Mutating a minibinder against the UPF0102 protein KDK51_09080

The target is KDK51_09080, a bacterial protein of the UPF0102 family. The binder is a 68-residue miniprotein with three helices.

Target sequence: MNALGKQAEQEACRYLKKQGYQILAQNWRHHFGEIDIIAQDAQELVFVEVKSLTNSQTFDPMDHITHKKINTLRKLAQSYTSNLVKDIDQRIDIILVYCDTLPWRIDHFKDAIE

Starting binder: DEERERLLELFADLFRSLRAEYEAARANEPADEERVRRVQKEISAAFRQARRLFGDDADEVIYEFFRR

Modelled complex:
Amino acid sequence: MNALGKQAEQEACRYLKKQGYQILAQNWRHHFGEIDIIAQDAQELVFVEVKSLTNSQTFDPMDHITHKKINTLRKLAQSYTSNLVKDIDQRIDIILVYCDTLPWRIDHFKDAIE
Amino acid sequence: DEERERLLELFADLFRSLRAEYEAARANEPADEERVRRVQKEISAAFRQARRLFGDDADEVIYEFFRR
């Protein structure tokens, strides 16, 4: 993750805290991959994919949220919650961070990945 | 097939329209917060539906939403 993507993730975390979420982890790694942010929204566990957008960067098709990425996110979410005795509702959100404005703009799309 | 291609074009148009409606709702002064929330839900539902219908090809239609 480049320096801009790291800053975008930090801005996403600030946004989520301001919205009342509790941040549980950032860059949670497992040998299959990584989840950008894990948060709690009331009784719901929220896994967040952060995508930074800028006009000045060459657009990379690999920055799209692919089917393979989605399957990896599902596996990571299940791994995070595995072996828990209680059921917890969970969802996967997308946060877009527009790094070409001041202040940076945040768009939050809840439950955007099934 | 031709049916699948037609559906992909429909979703590309949907995403362009949803992006435009979203930006319009945000641009109101003051912002129409209820309309913003409603359009955000529609966008999330559209993302989910595109992925269900098109699998790996969904990225082609979803990119219309991200295009600047």

The site includes target strands bearing Leu53, Ile94, Leu96, Tyr98, Arg105, Asp107 and Phe109, a loop and helix running from His64 to Ile70, and the tail from Lys110 to Glu114. It mixes hydrophobic side chains with charged groups and exposed backbone. All structures and binding outcomes here come from computation, and none has been measured. Each round tests a mutation on the working design, the best binder so far, and is compared with it.

Round 1. Arg26→Tyr, in the binder's first helix, is predicted to impair binding severely. The arginine lies against target Arg105, despite their like charges, and forms a salt bridge with target Asp107. Tyrosine cannot supply that positive charge, but the variant has no reliable modelled pose, so its contacts are unknown.

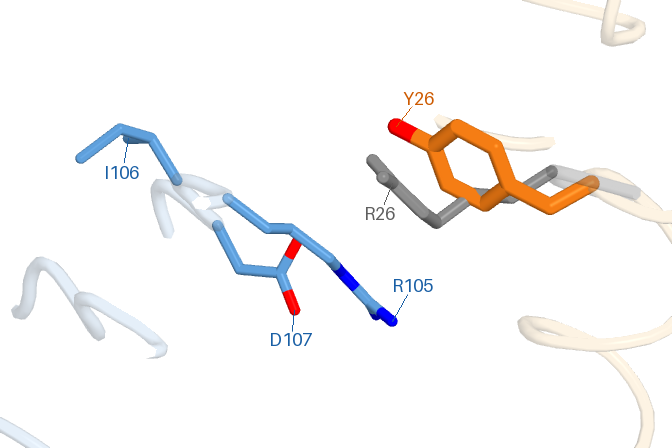
Arg26→Tyr, laid onto the earlier design's pose near target Arg105 and Asp107, with the old side chain gray, the new one orange and target residues blue. Only one of the repeated predictions is pictured each time, with dashes for its possible hydrogen bonds; the text follows the consensus of the predictions, so the two can differ.

Round 2. Asp56→Tyr, in the third helix, gives a poorer predicted binder. The aspartate rests against target His67, whereas the variant cannot be placed on the target with confidence. A large aromatic ring may be hard to accommodate here.

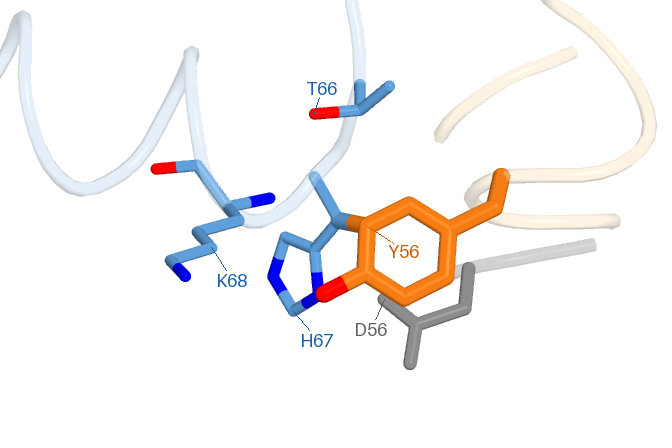
Asp56→Tyr beside target Thr66, His67 and Lys68.

Round 3. Ser44→Ile, in the second helix, comes out behind in the prediction. The serine hydrogen-bonds to the backbone of target Lys110 and touches Ala112. Isoleucine replaces its hydroxyl with branched hydrocarbon, which could leave that backbone without a partner, although the variant's pose is too uncertain to show this.

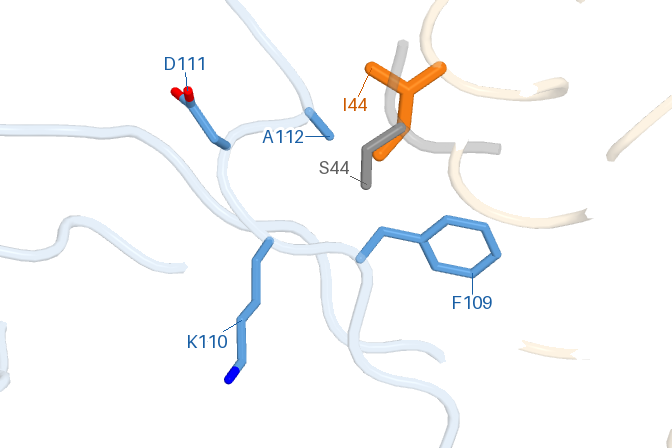
Ser44→Ile with target residues Phe109 to Ala112.

Round 4. Arg68→Leu, at the binder's C-terminus, is predicted to be neutral. Leucine keeps the contact with target Tyr98 and trades a salt bridge to Asp100 for contact with Arg105. Elsewhere, binder Arg19 loses its hydrogen bond to Tyr98 and binder Arg26 its salt bridge to Asp107. These pairings appear dispensable, or are offset by the new contacts. The working design keeps Arg68.

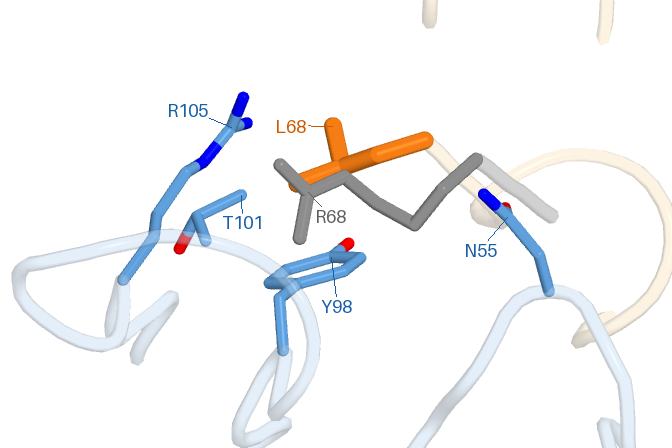
Arg68→Leu near target Tyr98 and Arg105, with the old binder laid onto the new pose.

Round 5. With Arg26→Gln, the design falls far behind in the prediction. Glutamine is polar and flexible, but shorter than arginine and uncharged, and no dependable pose emerges. Hydrogen-bonding ability alone seems insufficient beside target Arg105 and Asp107.

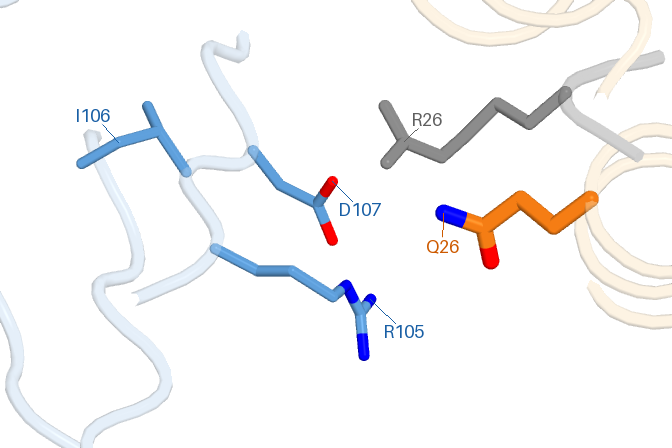
Arg26→Gln next to target Arg105, Ile106 and Asp107.

Round 6. Ser44→Ala is predicted to be strongly deleterious, and the binding mode becomes uncertain. Alanine is serine without the hydroxyl, so crowding is an unlikely cause. Together with the isoleucine result, this points to the hydrogen bond with the target's Lys110 backbone as what serine contributes.

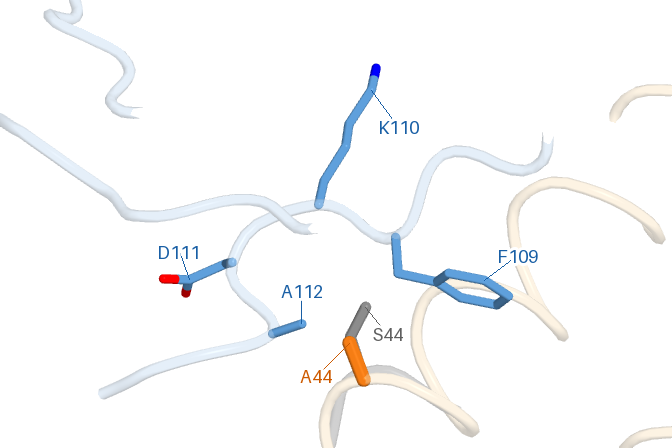
Ser44→Ala with target Phe109, Lys110, Asp111 and Ala112.

Round 7. Arg51→Phe, in the second helix, makes a far better predicted binder. The arginine touches target Ile70 and hydrogen-bonds to the backbone of Ala112. Phenylalanine gives up that bond and settles among target Ile65, Ile70 and Ile113, while binder Asp59 gains a hydrogen bond to target His64. The likely explanation is that a cluster of isoleucines is better covered by a nonpolar ring than by a charged group that prefers water. This variant becomes the working design.

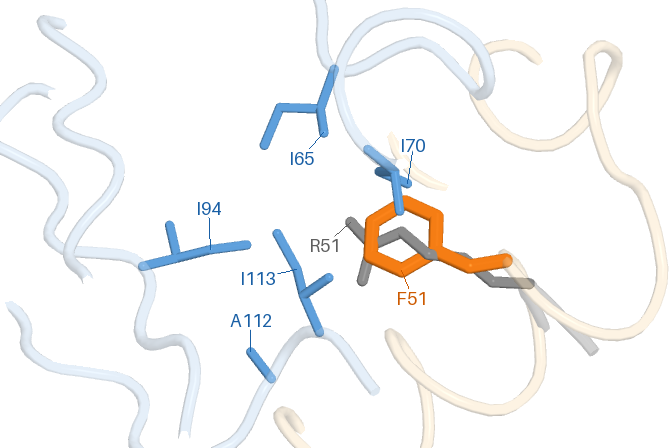
Arg51→Phe among target Ile65, Ile70, Ile94, Ala112 and Ile113.

Round 8. Arg26→Tyr, now alongside Phe51, is predicted to impair binding greatly. Both the old and new side chains lie against target Arg105, and tyrosine even removes a like-charge pairing, so the contacts do not explain the loss. Arg26 has no steady salt bridge to target Asp107 in this working design, which suggests that its value goes beyond that bond.

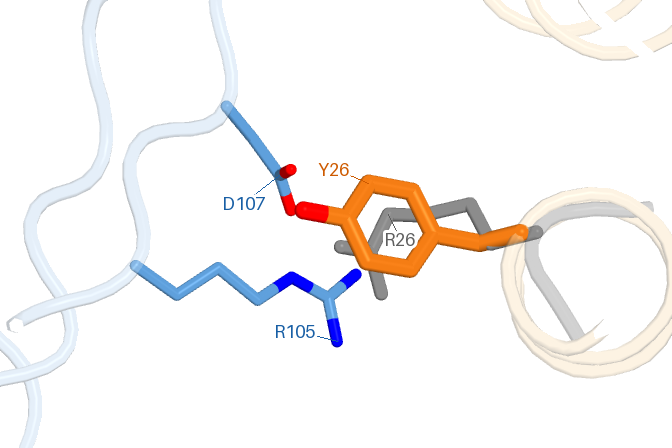
Arg26→Tyr beside target Arg105 and Asp107.

Round 9. Arg52→Lys, in the second helix, leaves predicted binding about the same. The salt bridge to target Glu114 disappears and the lysine finds no lasting partner, while binder Phe51 adds contact with target Ile94. The bridge seems to contribute little, though a positive charge remains in both versions. Arg52 stays.

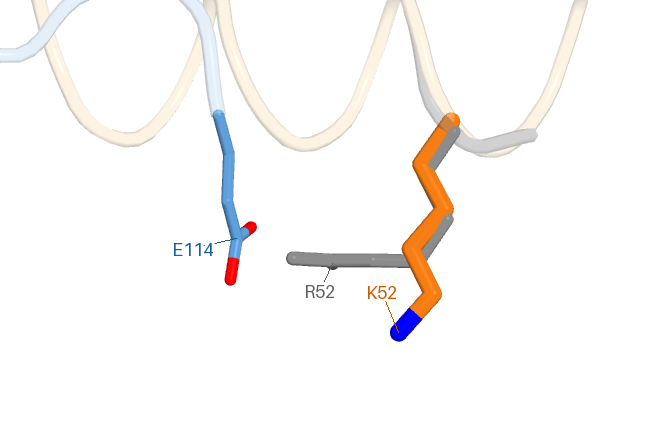
Arg52→Lys near target Glu114.

Round 10. Ser44→Leu yields a much poorer predicted binder, with no trustworthy placement on the target. Like alanine and isoleucine, leucine has no side-chain group to bond with the target's Lys110 backbone. Small and large nonpolar residues have all fallen behind, which implicates the missing hydroxyl more than size.

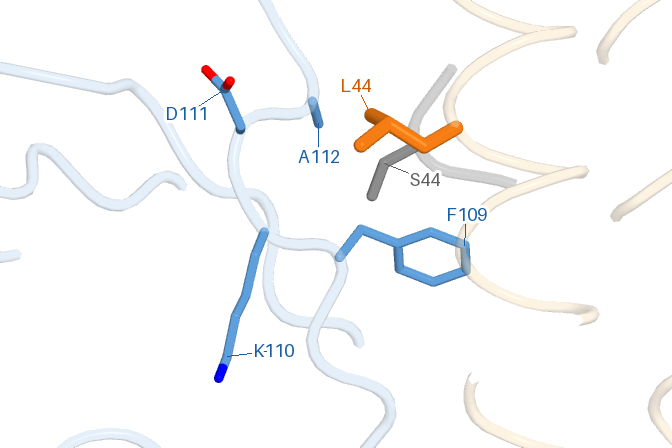
Ser44→Leu with the target segment from Phe109 to Ala112.

Round 11. Phe66→Ile, in the third helix, comes out level in the prediction. The phenylalanine now sits against target Leu53 and Leu96. Isoleucine keeps Leu53, exchanges Leu96 for Phe59, and makes a backbone hydrogen bond to Tyr98. Among other shifts, binder Phe51 reaches target Ile94 and binder Gln40 loses touch with target Phe109. An aromatic ring appears unnecessary here, but the mutation is not carried forward.

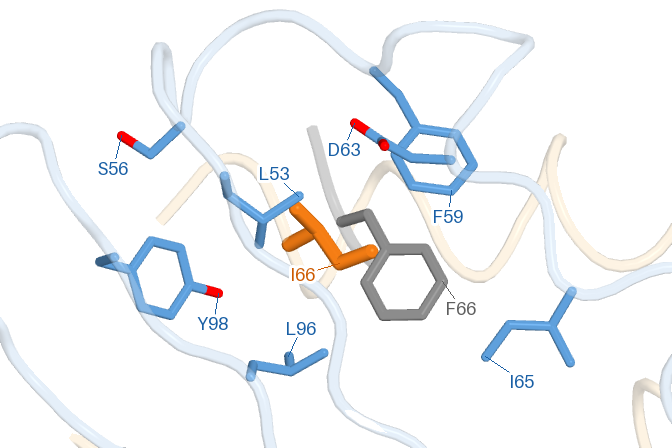
Phe66→Ile among target Leu53, Phe59, Leu96 and Tyr98.

Round 12. Phe47→Tyr, in the second helix, is predicted to be highly deleterious. The phenylalanine is nestled against target Phe109 and Ala112, while the variant's position on the target is unresolved. The only addition is a hydroxyl, so this nonpolar spot may lack either the room or a hydrogen-bond partner for it.

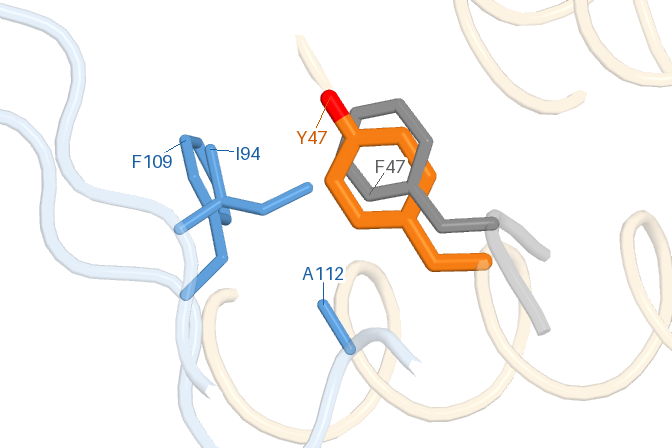
Phe47→Tyr near target Ile94, Phe109 and Ala112.

Round 13. Arg48→His, also in the second helix, comes out far behind in the prediction. The arginine forms a salt bridge with target Asp111, hydrogen-bonds to its backbone, and lies along Ala112 and Glu114. The shorter, mostly uncharged histidine only grazes Glu114. Binder Phe47 also loses target Phe109 and Ala112, and binder Phe51 loses Ile113, while new contacts form around target His64 and His67. Arg48 probably holds the helix against the target's tail, allowing its hydrophobic neighbors to seat properly.

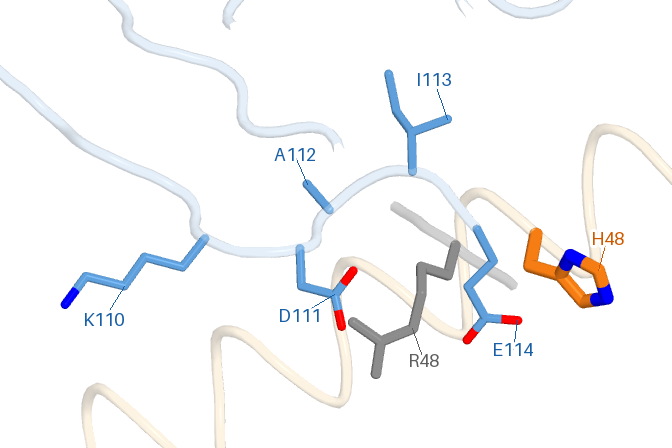
Arg48→His along target residues Lys110 to Glu114.

Round 14. Phe66→Leu is predicted to improve binding. Leucine keeps the contacts with target Leu53 and Leu96, and binder Phe51 extends to target Ile94. Binder Arg19 no longer rests against Tyr98, and binder Glu23 is no longer close to the like-charged Asp107. These shifts elsewhere also occur with the neutral Phe66→Ile, so they cannot explain the gain alone. Leucine may simply fit the two target leucines better than a rigid ring or a β-branched side chain does. The working design now carries Arg51→Phe/Phe66→Leu.

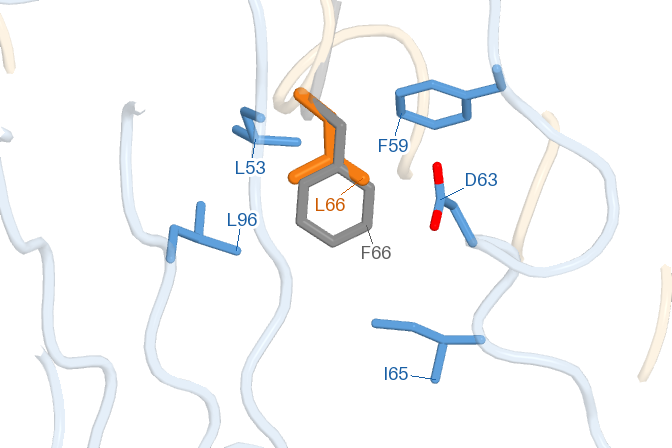
Phe66→Leu with target Leu53, Phe59, Ile65 and Leu96.

Round 15. Asp56→Pro makes no clear difference to predicted binding. The aspartate's hydrogen bond to the backbone of target His67 gives way to simple contact with that residue. Binder Phe51 loses target Ile65 and Ile94, and binder Asp59 loses its bond to His64, with no evident cost. Given the earlier tyrosine result, compactness may matter more than charge here, although the two were tested on different designs. Asp56 is retained.

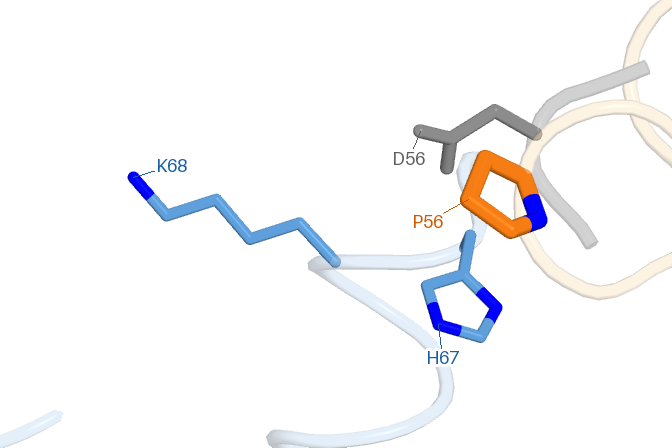
Asp56→Pro beside target His67 and Lys68.

Round 16. Arg26→Tyr, this time with both Phe51 and Leu66, is a poorer predicted binder. Tyrosine takes over the contact with target Arg105. Binder Arg19 regains contact with Tyr98, and binder Asp56 loses its backbone partner at His67. These changes offer no clear cause, but arginine is favored over tyrosine in every background tested.

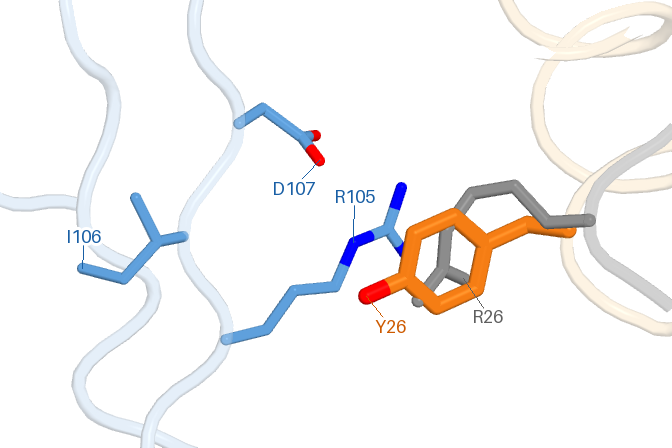
Arg26→Tyr with target Arg105, Ile106 and Asp107.

Round 17. Shortening a side chain in the first helix, Glu23→Asp, is predicted to impair binding. Glutamate forms a salt bridge with target Arg105, whereas aspartate makes no persistent contact. Binder Arg26 recovers its bridge to Asp107, but binder Arg68 moves near the like-charged Arg105 and binder Gln40 loses Phe109. Since the charge is unchanged, the loss probably reflects reach. Glu23 stays.

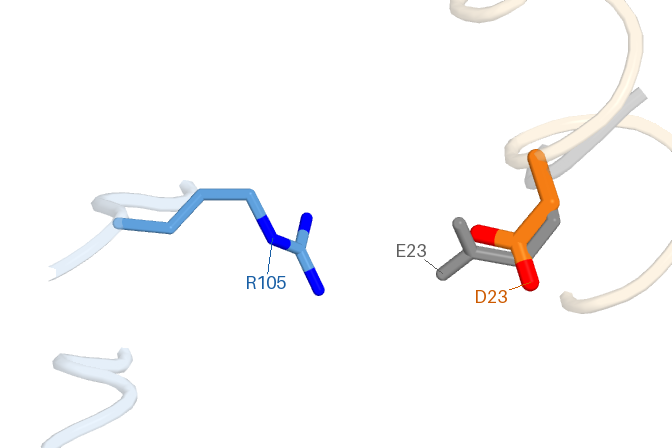
Glu23→Asp near target Arg105.

The best design overall is Arg51→Phe/Phe66→Leu, from round 14. It is a far better predicted binder than the starting design, and its interface is modelled with confidence.

Final binder: DEERERLLELFADLFRSLRAEYEAARANEPADEERVRRVQKEISAAFRQAFRLFGDDADEVIYEFLRR

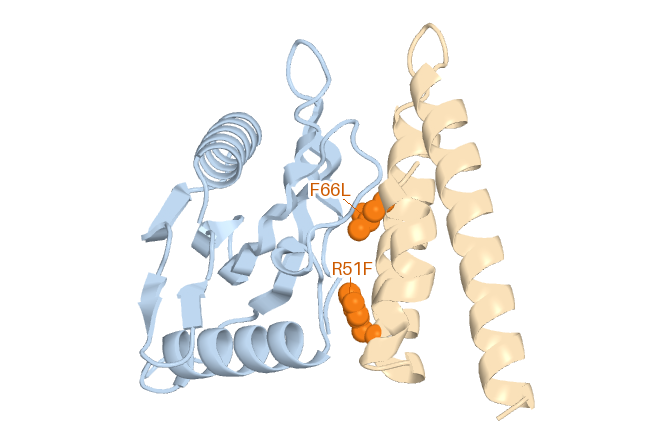
The whole final complex, with the target pale blue, the binder pale orange, and the side chains that differ from the start as orange spheres.

Against this target, the predictions favor well-fitted hydrophobic side chains flanked by specific polar ones, with the binder's second helix carrying much of the interface. They favor phenylalanine at binder position 51, covering target Ile65, Ile70, Ile94 and Ile113, and phenylalanine at 47, against Phe109 and Ala112. Beside these, binder Ser44 offers a hydroxyl to the Lys110 backbone, and binder Arg48 has the length and charge to engage Asp111. In the third helix, leucine at 66 is preferred to phenylalanine or isoleucine against target Leu53 and Leu96. In the first helix, the predictions favor glutamate at 23, long enough to reach target Arg105, and arginine at 26, for reasons the contacts leave unclear.

The changes to avoid in the binder, by the same predictions, are nonpolar residues at 44, an added hydroxyl at 47, histidine at 48, a shorter acid at 23, tyrosine or glutamine at 26, and tyrosine at 56. There is more freedom elsewhere, as lysine at 52, proline at 56 and leucine at 68 are each predicted to be neutral.